# Reading the interface between a nanobody and a cupin

The nanobody in this tutorial covers a patch of β-strands and neighbouring loops on a cupin domain-containing protein from *Variovorax*. The patch offers exposed backbone, nonpolar side chains and charges of both signs. Nothing here was tested in a laboratory: the structures and all changes in binding are computed.

Target sequence: MAIPHASSGQVVNLRALDVEAAETCALLKAGDIEIMWLVLPAGKQVQSHAVSTSMTLHCVRGRVEVQLDGNMKLLEADQVMYLAGGLPHGLHALEESRLLMTLVLPAIRTD

Starting nanobody: DVQLQASGGGSVQAGGSLRLSCVASQNIDNFLDMGWYRQVPGSQRERVALIADGFADYAGSVEGRFTISRDNAKNSIYLQMNNLKPEDSAVYYCRATDSGKYWGQGTQVTVSS

Folding the sequences together gives this model.
Amino acid sequence: MAIPHASSGQVVNLRALDVEAAETCALLKAGDIEIMWLVLPAGKQVQSHAVSTSMTLHCVRGRVEVQLDGNMKLLEADQVMYLAGGLPHGLHALEESRLLMTLVLPAIRTD
Amino acid sequence: DVQLQASGGGSVQAGGSLRLSCVASQNIDNFLDMGWYRQVPGSQRERVALIADGFADYAGSVEGRFTISRDNAKNSIYLQMNNLKPEDSAVYYCRATDSGKYWGQGTQVTVSS
Repeated sequence: MAIPHASSGQVVNLRALDVEAAETCALLKAGDIEIMWLVLPAGKQVQSHAVSTSMTLHCVRGRVEVQLDGNMKLLEADQVMYLAGGLPHGLHALEESRLLMTLVLPAIRTD
Repeated sequence: DVQLQASGGGSVQAGGSLRLSCVASQNIDNFLDMGWYRQVPGSQRERVALIADGFADYAGSVEGRFTISRDNAKNSIYLQMNNLKPEDSAVYYCRATDSGKYWGQGTQVTVSS
């Protein structure tokens, strides 16, 4: 299948990913969003970077510090953070953590 | 039917640099993610780097020395490998993921002390 669209209504089981997955991966990609499953061992740092579009970070389990423009914000299990496009951010896992990242993709389709 | 062609391997002395390239037969925006893996004889392949839209991640053993990048216009990903060490010697494979996994042919990297 050469089409990058996710199947509408497809269910992703995060508990199965937590058991099966050992590494960060993309879960699905549609024309307007991509969802990543982040597997962050204790102490893992993801370098600060910026994306042109907005995203959300959902901490499914664990504790992660989010580095935002000179500040640090704690994101714990069952918490969600919105990040505006164009702002650099980094991640530092304080313990073994799992995050669900939903990234808005730039519009390449019609309006 | 996806084809991936990896290149850029070779022999270098420790401290040297190499740049690997992987060209896909289709638009790489169609993939969920892409990455570089490496394998030494007798071991399983290990992931070296992952790239997706707006996200890149690295194995701890290469962080700060290797950089994965993507050029959508050329349907390619790259792995810039700096400050190479003998333990980086391996066959390197690129991978792309959508509903399945697609592997390129390996390219040998040999780092001598």

Numbering runs sequentially along each chain and follows no antibody scheme. Each variant is compared with the parent, meaning the best design so far, and substitutions are always in the binder.

## 1. Thr97Tyr

Thr97, in CDR3, has no lasting contact with the target. What does a large aromatic side chain do here?

Predicted affinity is lower, and the parent stays. The tyrosine only grazes target Ala26, which now lies against binder Leu32 instead of Asp33. The ring may disturb its neighbours while adding little of its own.

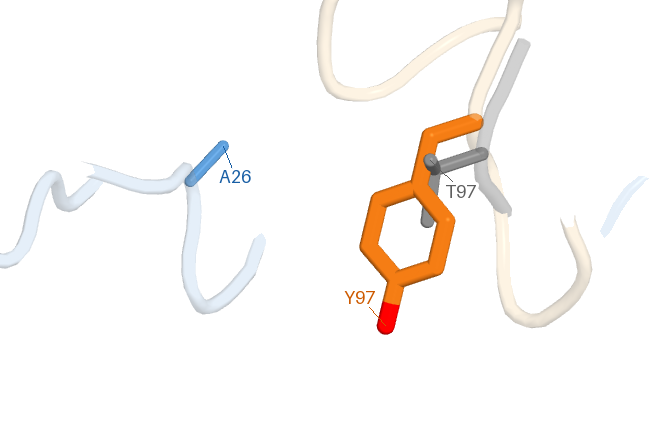
Thr97Tyr near target Ala26, with the old side chain gray, the new one orange and target residues blue. Here and below, any dashes link polar atoms that lie close in one sampled model; only those that persist from model to model count as bonds in the text.

## 2. Phe31Ser

Phe31, in CDR1, hydrogen-bonds to target Lys29 through its backbone. Can a small, polar serine take its place?

The substitution is predicted to be strongly deleterious and is dropped. The variant has no reliable modelled placement on the target. Serine has the same backbone groups, so the ring may be needed to hold the loop in shape.

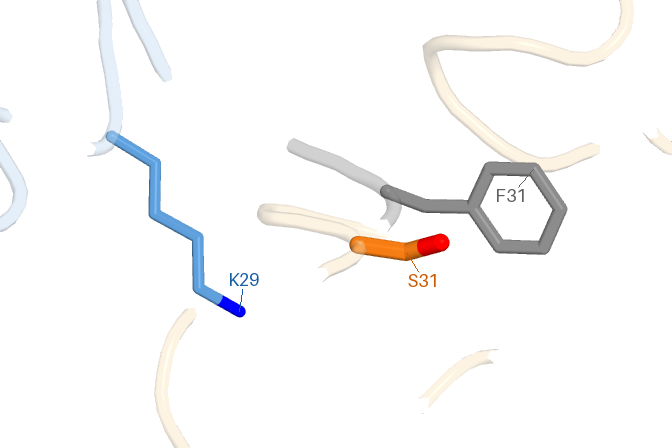
Phe31Ser, laid onto the parent's pose, with target Lys29.

## 3. Asp33Glu

Asp33, in CDR1, rests against target Ala26 and hydrogen-bonds to its backbone. Does lengthening the acid by one carbon matter?

The change is predicted to be neutral, so Asp33 stays. Glutamate keeps the hydrogen bond but loses the close packing, which suggests that the bond is the more useful contact.

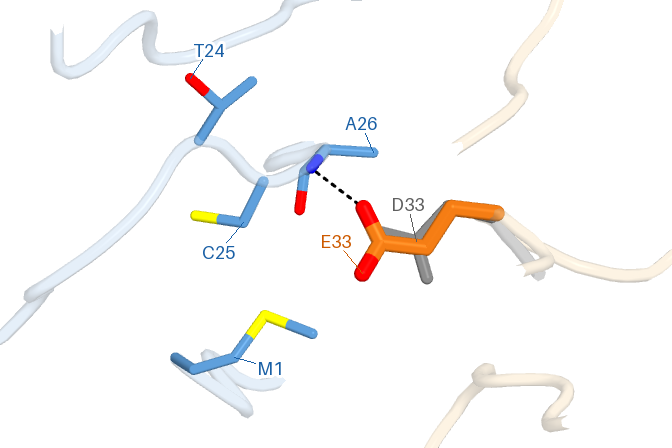
Asp33Glu with target Thr24, Cys25 and Ala26.

## 4. Phe31Tyr and Asp57Tyr

Phe31 makes its backbone bond to target Lys29, while Asp57, in CDR2, forms a salt bridge with target Lys44. How does tyrosine fare at both?

This variant comes out far behind in the prediction and is discarded. Its position on the target is uncertain. Tyr57 cannot form a salt bridge and Tyr31 needs room for a hydroxyl, so either could be responsible.

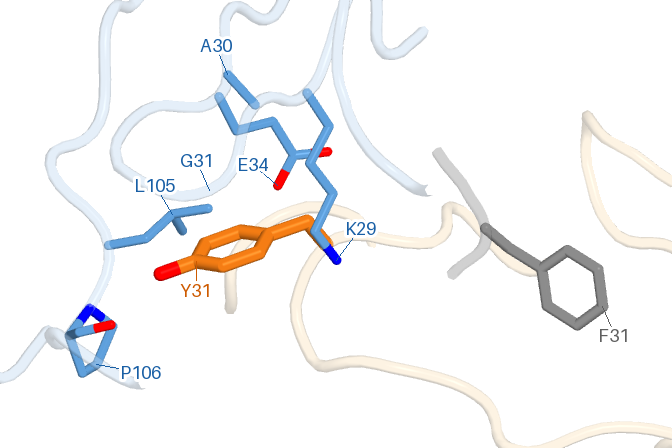
Phe31Tyr, laid onto the parent's pose, with target residues including Lys29, Glu34 and Leu105.

## 5. Asn30Asp and Phe31His

In CDR1, Asn30 hydrogen-bonds to the backbone of target Ala2, next to Phe31 and its bond to target Lys29. What follows from an acid at 30 and a polar ring at 31?

Predicted affinity is much lower, no dependable pose emerges, and neither substitution is kept. Their effects cannot be separated, although every variant lacking Phe31 has now fared badly.

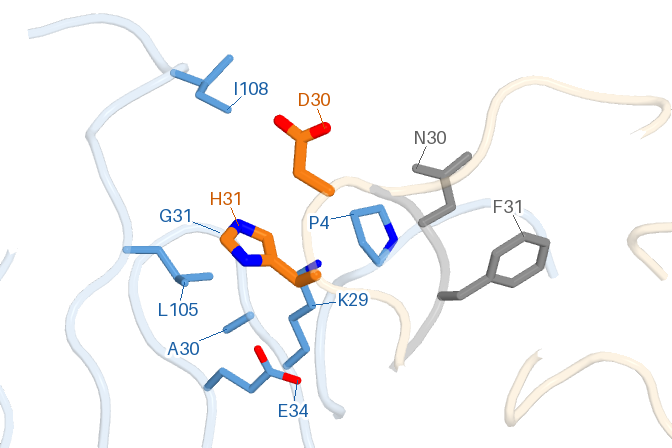
Asn30Asp and Phe31His, laid onto the parent's pose, with target residues including Pro4, Lys29 and Glu34.

## 6. Asp57Asn and Tyr58Ala

These CDR2 neighbours both engage target Lys44, Asp57 by a salt bridge and Tyr58 through its backbone. What happens when the charge and the ring are removed together?

The pair is predicted to weaken binding greatly, so the parent stands. The model cannot settle on an arrangement for the complex. As in variant 4, the acid at 57 is gone, but again a second substitution could share the blame.

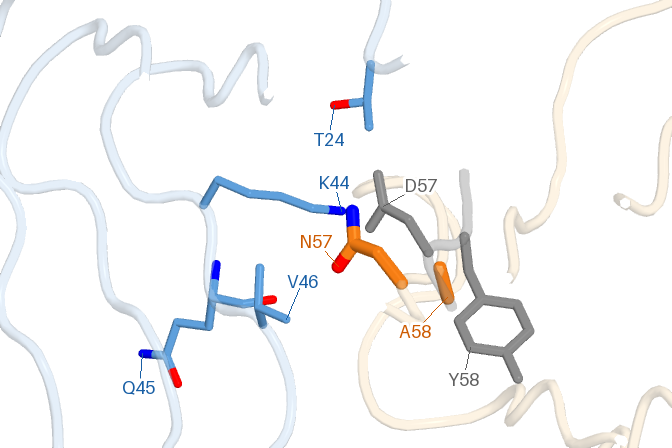
Asp57Asn and Tyr58Ala with target Thr24, Lys44, Gln45 and Val46.

## 7. Leu50Ile and Asp53Ala

In CDR2, Leu50 lies against target Thr24. Asp53 touches target Leu105, forms a salt bridge with Lys29 and makes a backbone hydrogen bond to Glu34, whose negative charge sits close to its own. How do a reshaped side chain at 50 and a small, uncharged one at 53 balance out?

The variant comes out ahead in the prediction and becomes the parent. Ile50 brushes target Thr24 and Cys25, Ala53 keeps only the backbone bond, and binder Asn30 gains a backbone bond to target His5. Relief of repulsion from Glu34 is conceivable, but the salt bridge goes too, and neither substitution can be credited alone.

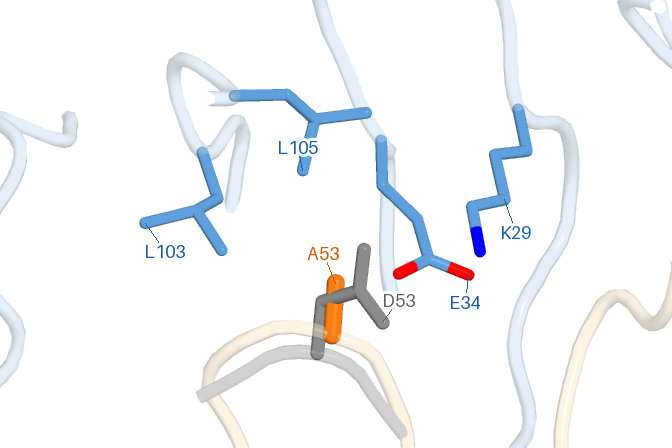
Asp53Ala with target Lys29, Glu34, Leu103 and Leu105.

## 8. Gly54Leu

Gly54, in CDR2, makes only glancing contact with target Val51 and Leu103. What does adding a leucine side chain do?

It is predicted to strengthen binding, and this variant is the new parent. Leu54 nestles against target Val51, Leu103, Leu105 and Pro106, although binder Asn30 loses its bond to His5. The likely gain is burial of a nonpolar patch that glycine could not cover.

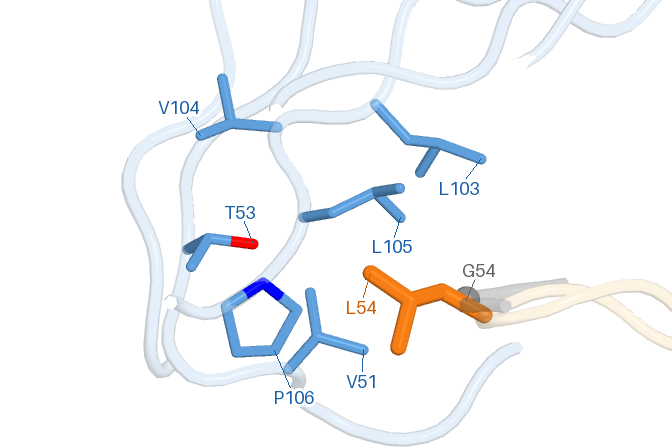
Gly54Leu with target residues including Val51, Leu103, Leu105 and Pro106.

## 9. Ile50Lys and Ala52Ile

Ile50 lightly touches target Thr24 and Cys25, and Ala52, also in CDR2, sits against target Met36. How does the interface take a positive charge at 50 and more bulk at 52?

Predicted affinity falls sharply, and both are set aside. No trustworthy pose is found. Lysine may be costly to bury, or isoleucine too large for the space beside Met36.

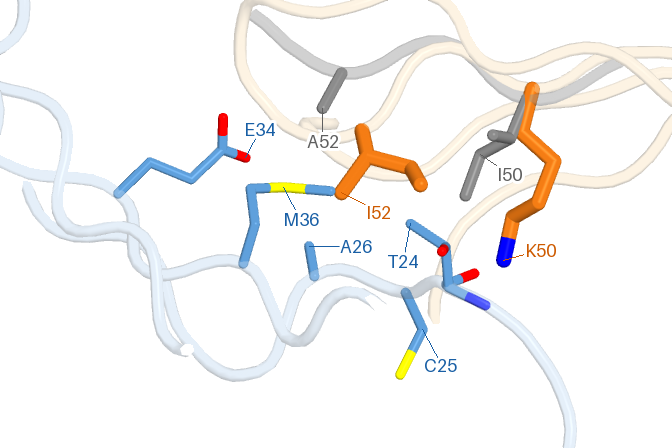
Ile50Lys and Ala52Ile, laid onto the parent's pose, with target residues including Thr24, Cys25 and Met36.

## 10. Leu32Thr

Leu32, in CDR1, leans on target Leu28 and Lys29. Will a shorter, more polar side chain serve?

The substitution is predicted to be deleterious, so Leu32 stays. Threonine only skims target Ala26, Leu28, Lys29 and Glu34. The lost nonpolar packing probably outweighs a new contact between binder Glu63 and target Gln47.

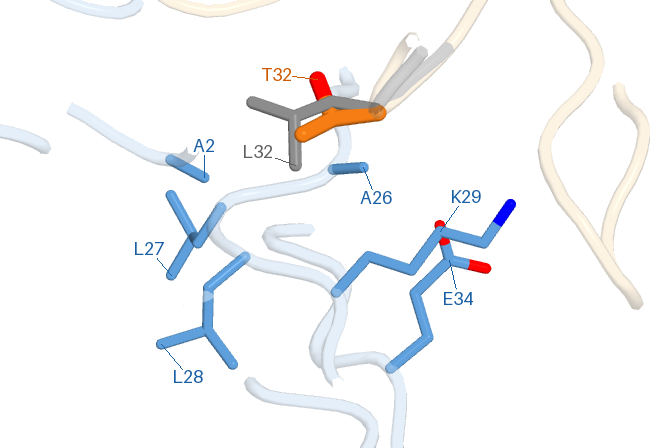
Leu32Thr with target residues including Ala26, Leu28, Lys29 and Glu34.

## 11. Ile50Glu

Ile50 has only its light contact with target Thr24 and Cys25. What about a negative charge here?

This variant falls far behind in the prediction, cannot be placed with confidence and is not kept. The lone substitution shows that a light contact can still be sensitive. Together with the lysine variant, it suggests that this site is too sheltered for a charge.

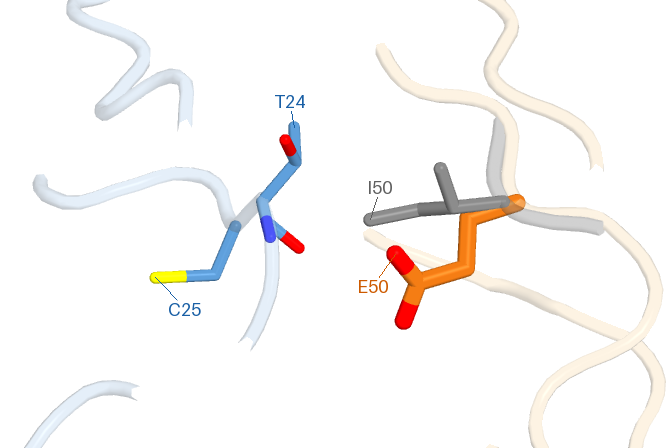
Ile50Glu, laid onto the parent's pose, with target Thr24 and Cys25.

## 12. Ala53Met and Tyr58Leu

Both residues hydrogen-bond through their backbones, Ala53 to target Glu34 and Tyr58 to target Lys44. What do methionine and leucine bring?

Predicted affinity is essentially unchanged, and the parent remains. Met53 lies against target Lys29 and Leu105 but loses the bond to Glu34. Leu58 keeps its bond, and binder Ile50 settles onto target Thr24. Gains and losses may cancel, but the ring at 58 appears dispensable in this combination.

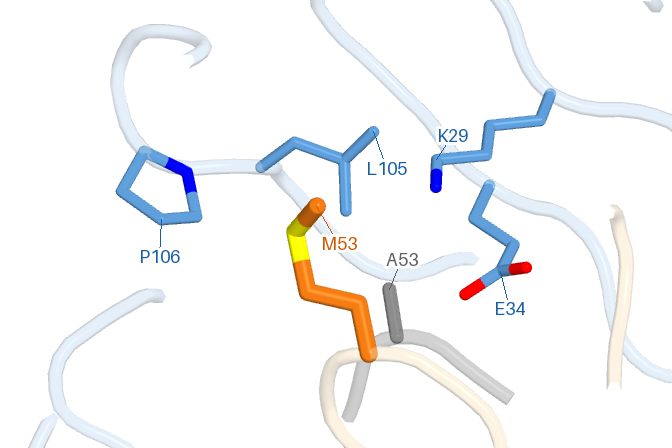
Ala53Met with target Lys29, Glu34, Leu105 and Pro106.

## 13. Ala53Asp

Ala53 offers just its backbone bond to target Glu34. How does the original aspartate fare with Ile50 and Leu54 in place?

Its return is predicted to be beneficial, making this variant the parent. Asp53 keeps the backbone bond, regains the salt bridge and packs against target Lys29 and Leu105. Binder Leu54 also gains a backbone bond to Glu34. These contacts apparently outweigh the nearby like charge, which casts doubt on relief of repulsion as the explanation for variant 7.

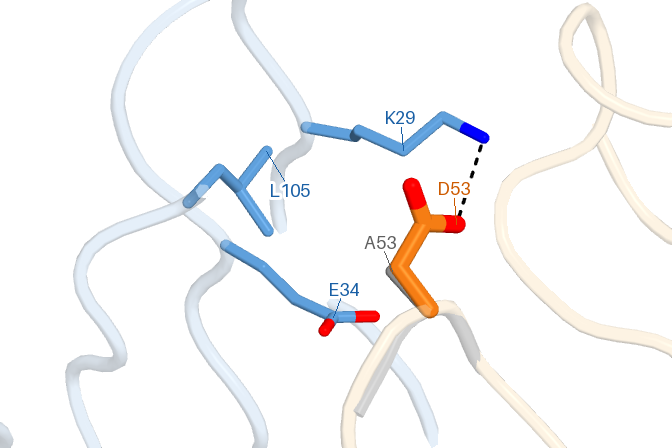
Ala53Asp with target Lys29, Glu34 and Leu105.

## 14. Ala52Gly

Ala52 presses its methyl group against target Met36. How much does one methyl matter?

Removing it is predicted to weaken binding severely, so alanine stays. Gly52 leaves Met36 and only grazes target Glu34. Binder Leu54 loses its bond to Glu34, and binder Phe55 and Asp57 lose their packing against target Thr24 and Val46, respectively. New contacts, including those of binder Tyr37 and Arg95 with target Glu23, do not compensate. The methyl probably helps seat the whole of CDR2.

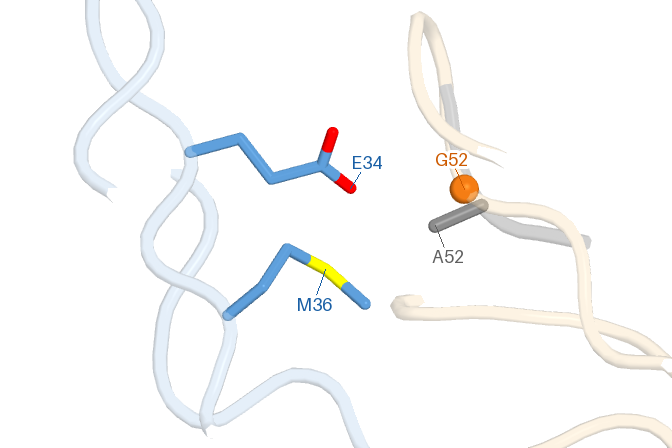
Ala52Gly with target Glu34 and Met36.

## 15. Ile50Leu and Thr97Ser

Ile50 brushes target Thr24 and Cys25, while Thr97 has no persistent contact. What comes of restoring leucine and trimming the threonine?

The pair is predicted to be neutral and is not carried forward. Leu50 rests more fully on Thr24, and Ser97 still makes no lasting contact. Position 50 seems to accept either nonpolar isomer, which leaves the gain in variant 7 without a clear explanation.

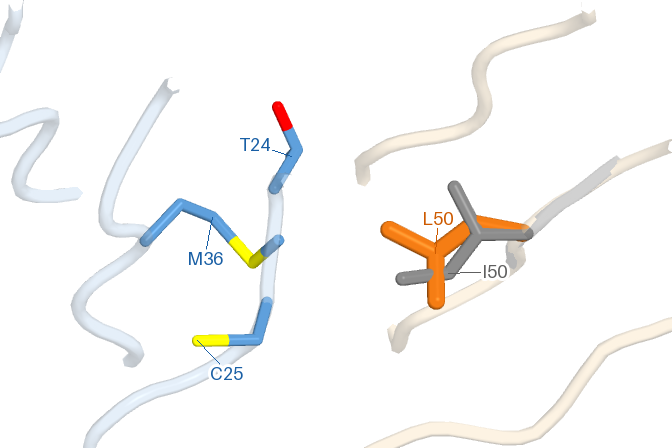
Ile50Leu with target Thr24, Cys25 and Met36.

## 16. Tyr58Arg

Tyr58 holds target Lys44 through a backbone hydrogen bond. How does a long, positive side chain behave here?

Predicted affinity is lower, and Tyr58 is retained. Arg58 keeps that bond and adds one to target Gln47. Binder Tyr37 and Arg95 also reach target Glu23, and Ile50 packs against Thr24. These gains do not explain the decline, though a positive charge near Lys44 may be unfavorable.

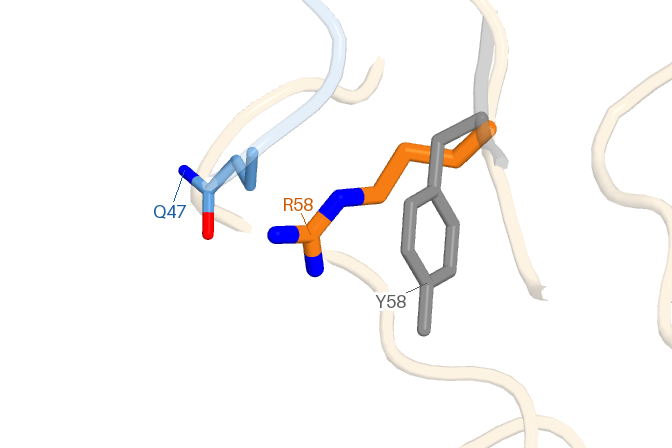
Tyr58Arg with target Gln47.

## 17. Ser99Asn

Ser99, in CDR3, makes no sustained contact with the target. Does a larger polar residue change anything?

The variant comes out level in the prediction, and the parent stays. Asn99 makes no steady contact either, which is probably why it matters so little.

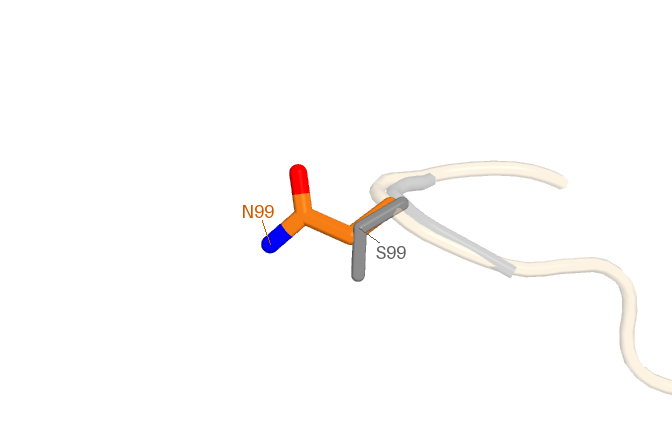
Ser99Asn, with no target residue close enough to be drawn.

## What this target wants from a binder

The best design is variant 13, which differs from the start by Leu50Ile and Gly54Leu. Its predicted affinity is much higher, and its interface is modelled with confidence.

Final nanobody: DVQLQASGGGSVQAGGSLRLSCVASQNIDNFLDMGWYRQVPGSQRERVAIIADLFADYAGSVEGRFTISRDNAKNSIYLQMNNLKPEDSAVYYCRATDSGKYWGQGTQVTVSS

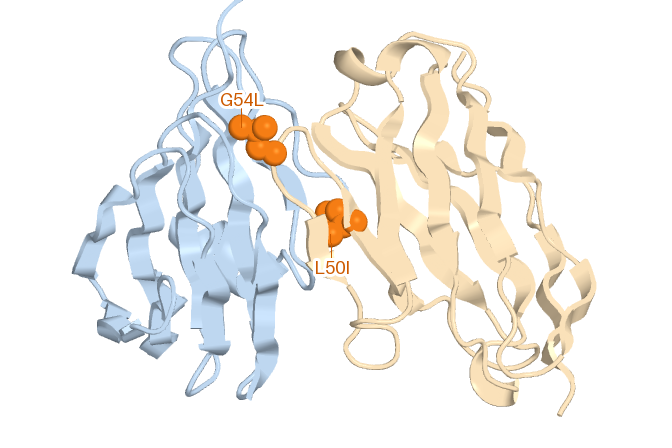
The final complex, with the target pale blue, the binder pale orange and the side chains that differ from the start as orange spheres.

The predictions favor an interface carried by CDR2 and CDR1. In CDR2, they favor leucine at 54 to cover target Val51, Leu103, Leu105 and Pro106, alanine at 52 against target Met36, and isoleucine or leucine at 50. Aspartate at 53 pairs with target Lys29. Aspartate at 57 pairs with target Lys44 and looks worth keeping, although it was never changed alone.

In CDR1, the predictions favor phenylalanine at 31, leucine at 32 against target Leu28, and either acid at 33 to bond with the backbone of target Ala26. Binder Phe55, against target Met36, Leu38 and Met101, and framework Arg47, paired with target Glu23, also sit in the interface, but neither was varied.

The predictions argue against a charge at 50, glycine at 52, small polar residues at 31 or 32, arginine at 58 and tyrosine at 97. Modest changes in CDR3 bring no predicted gain.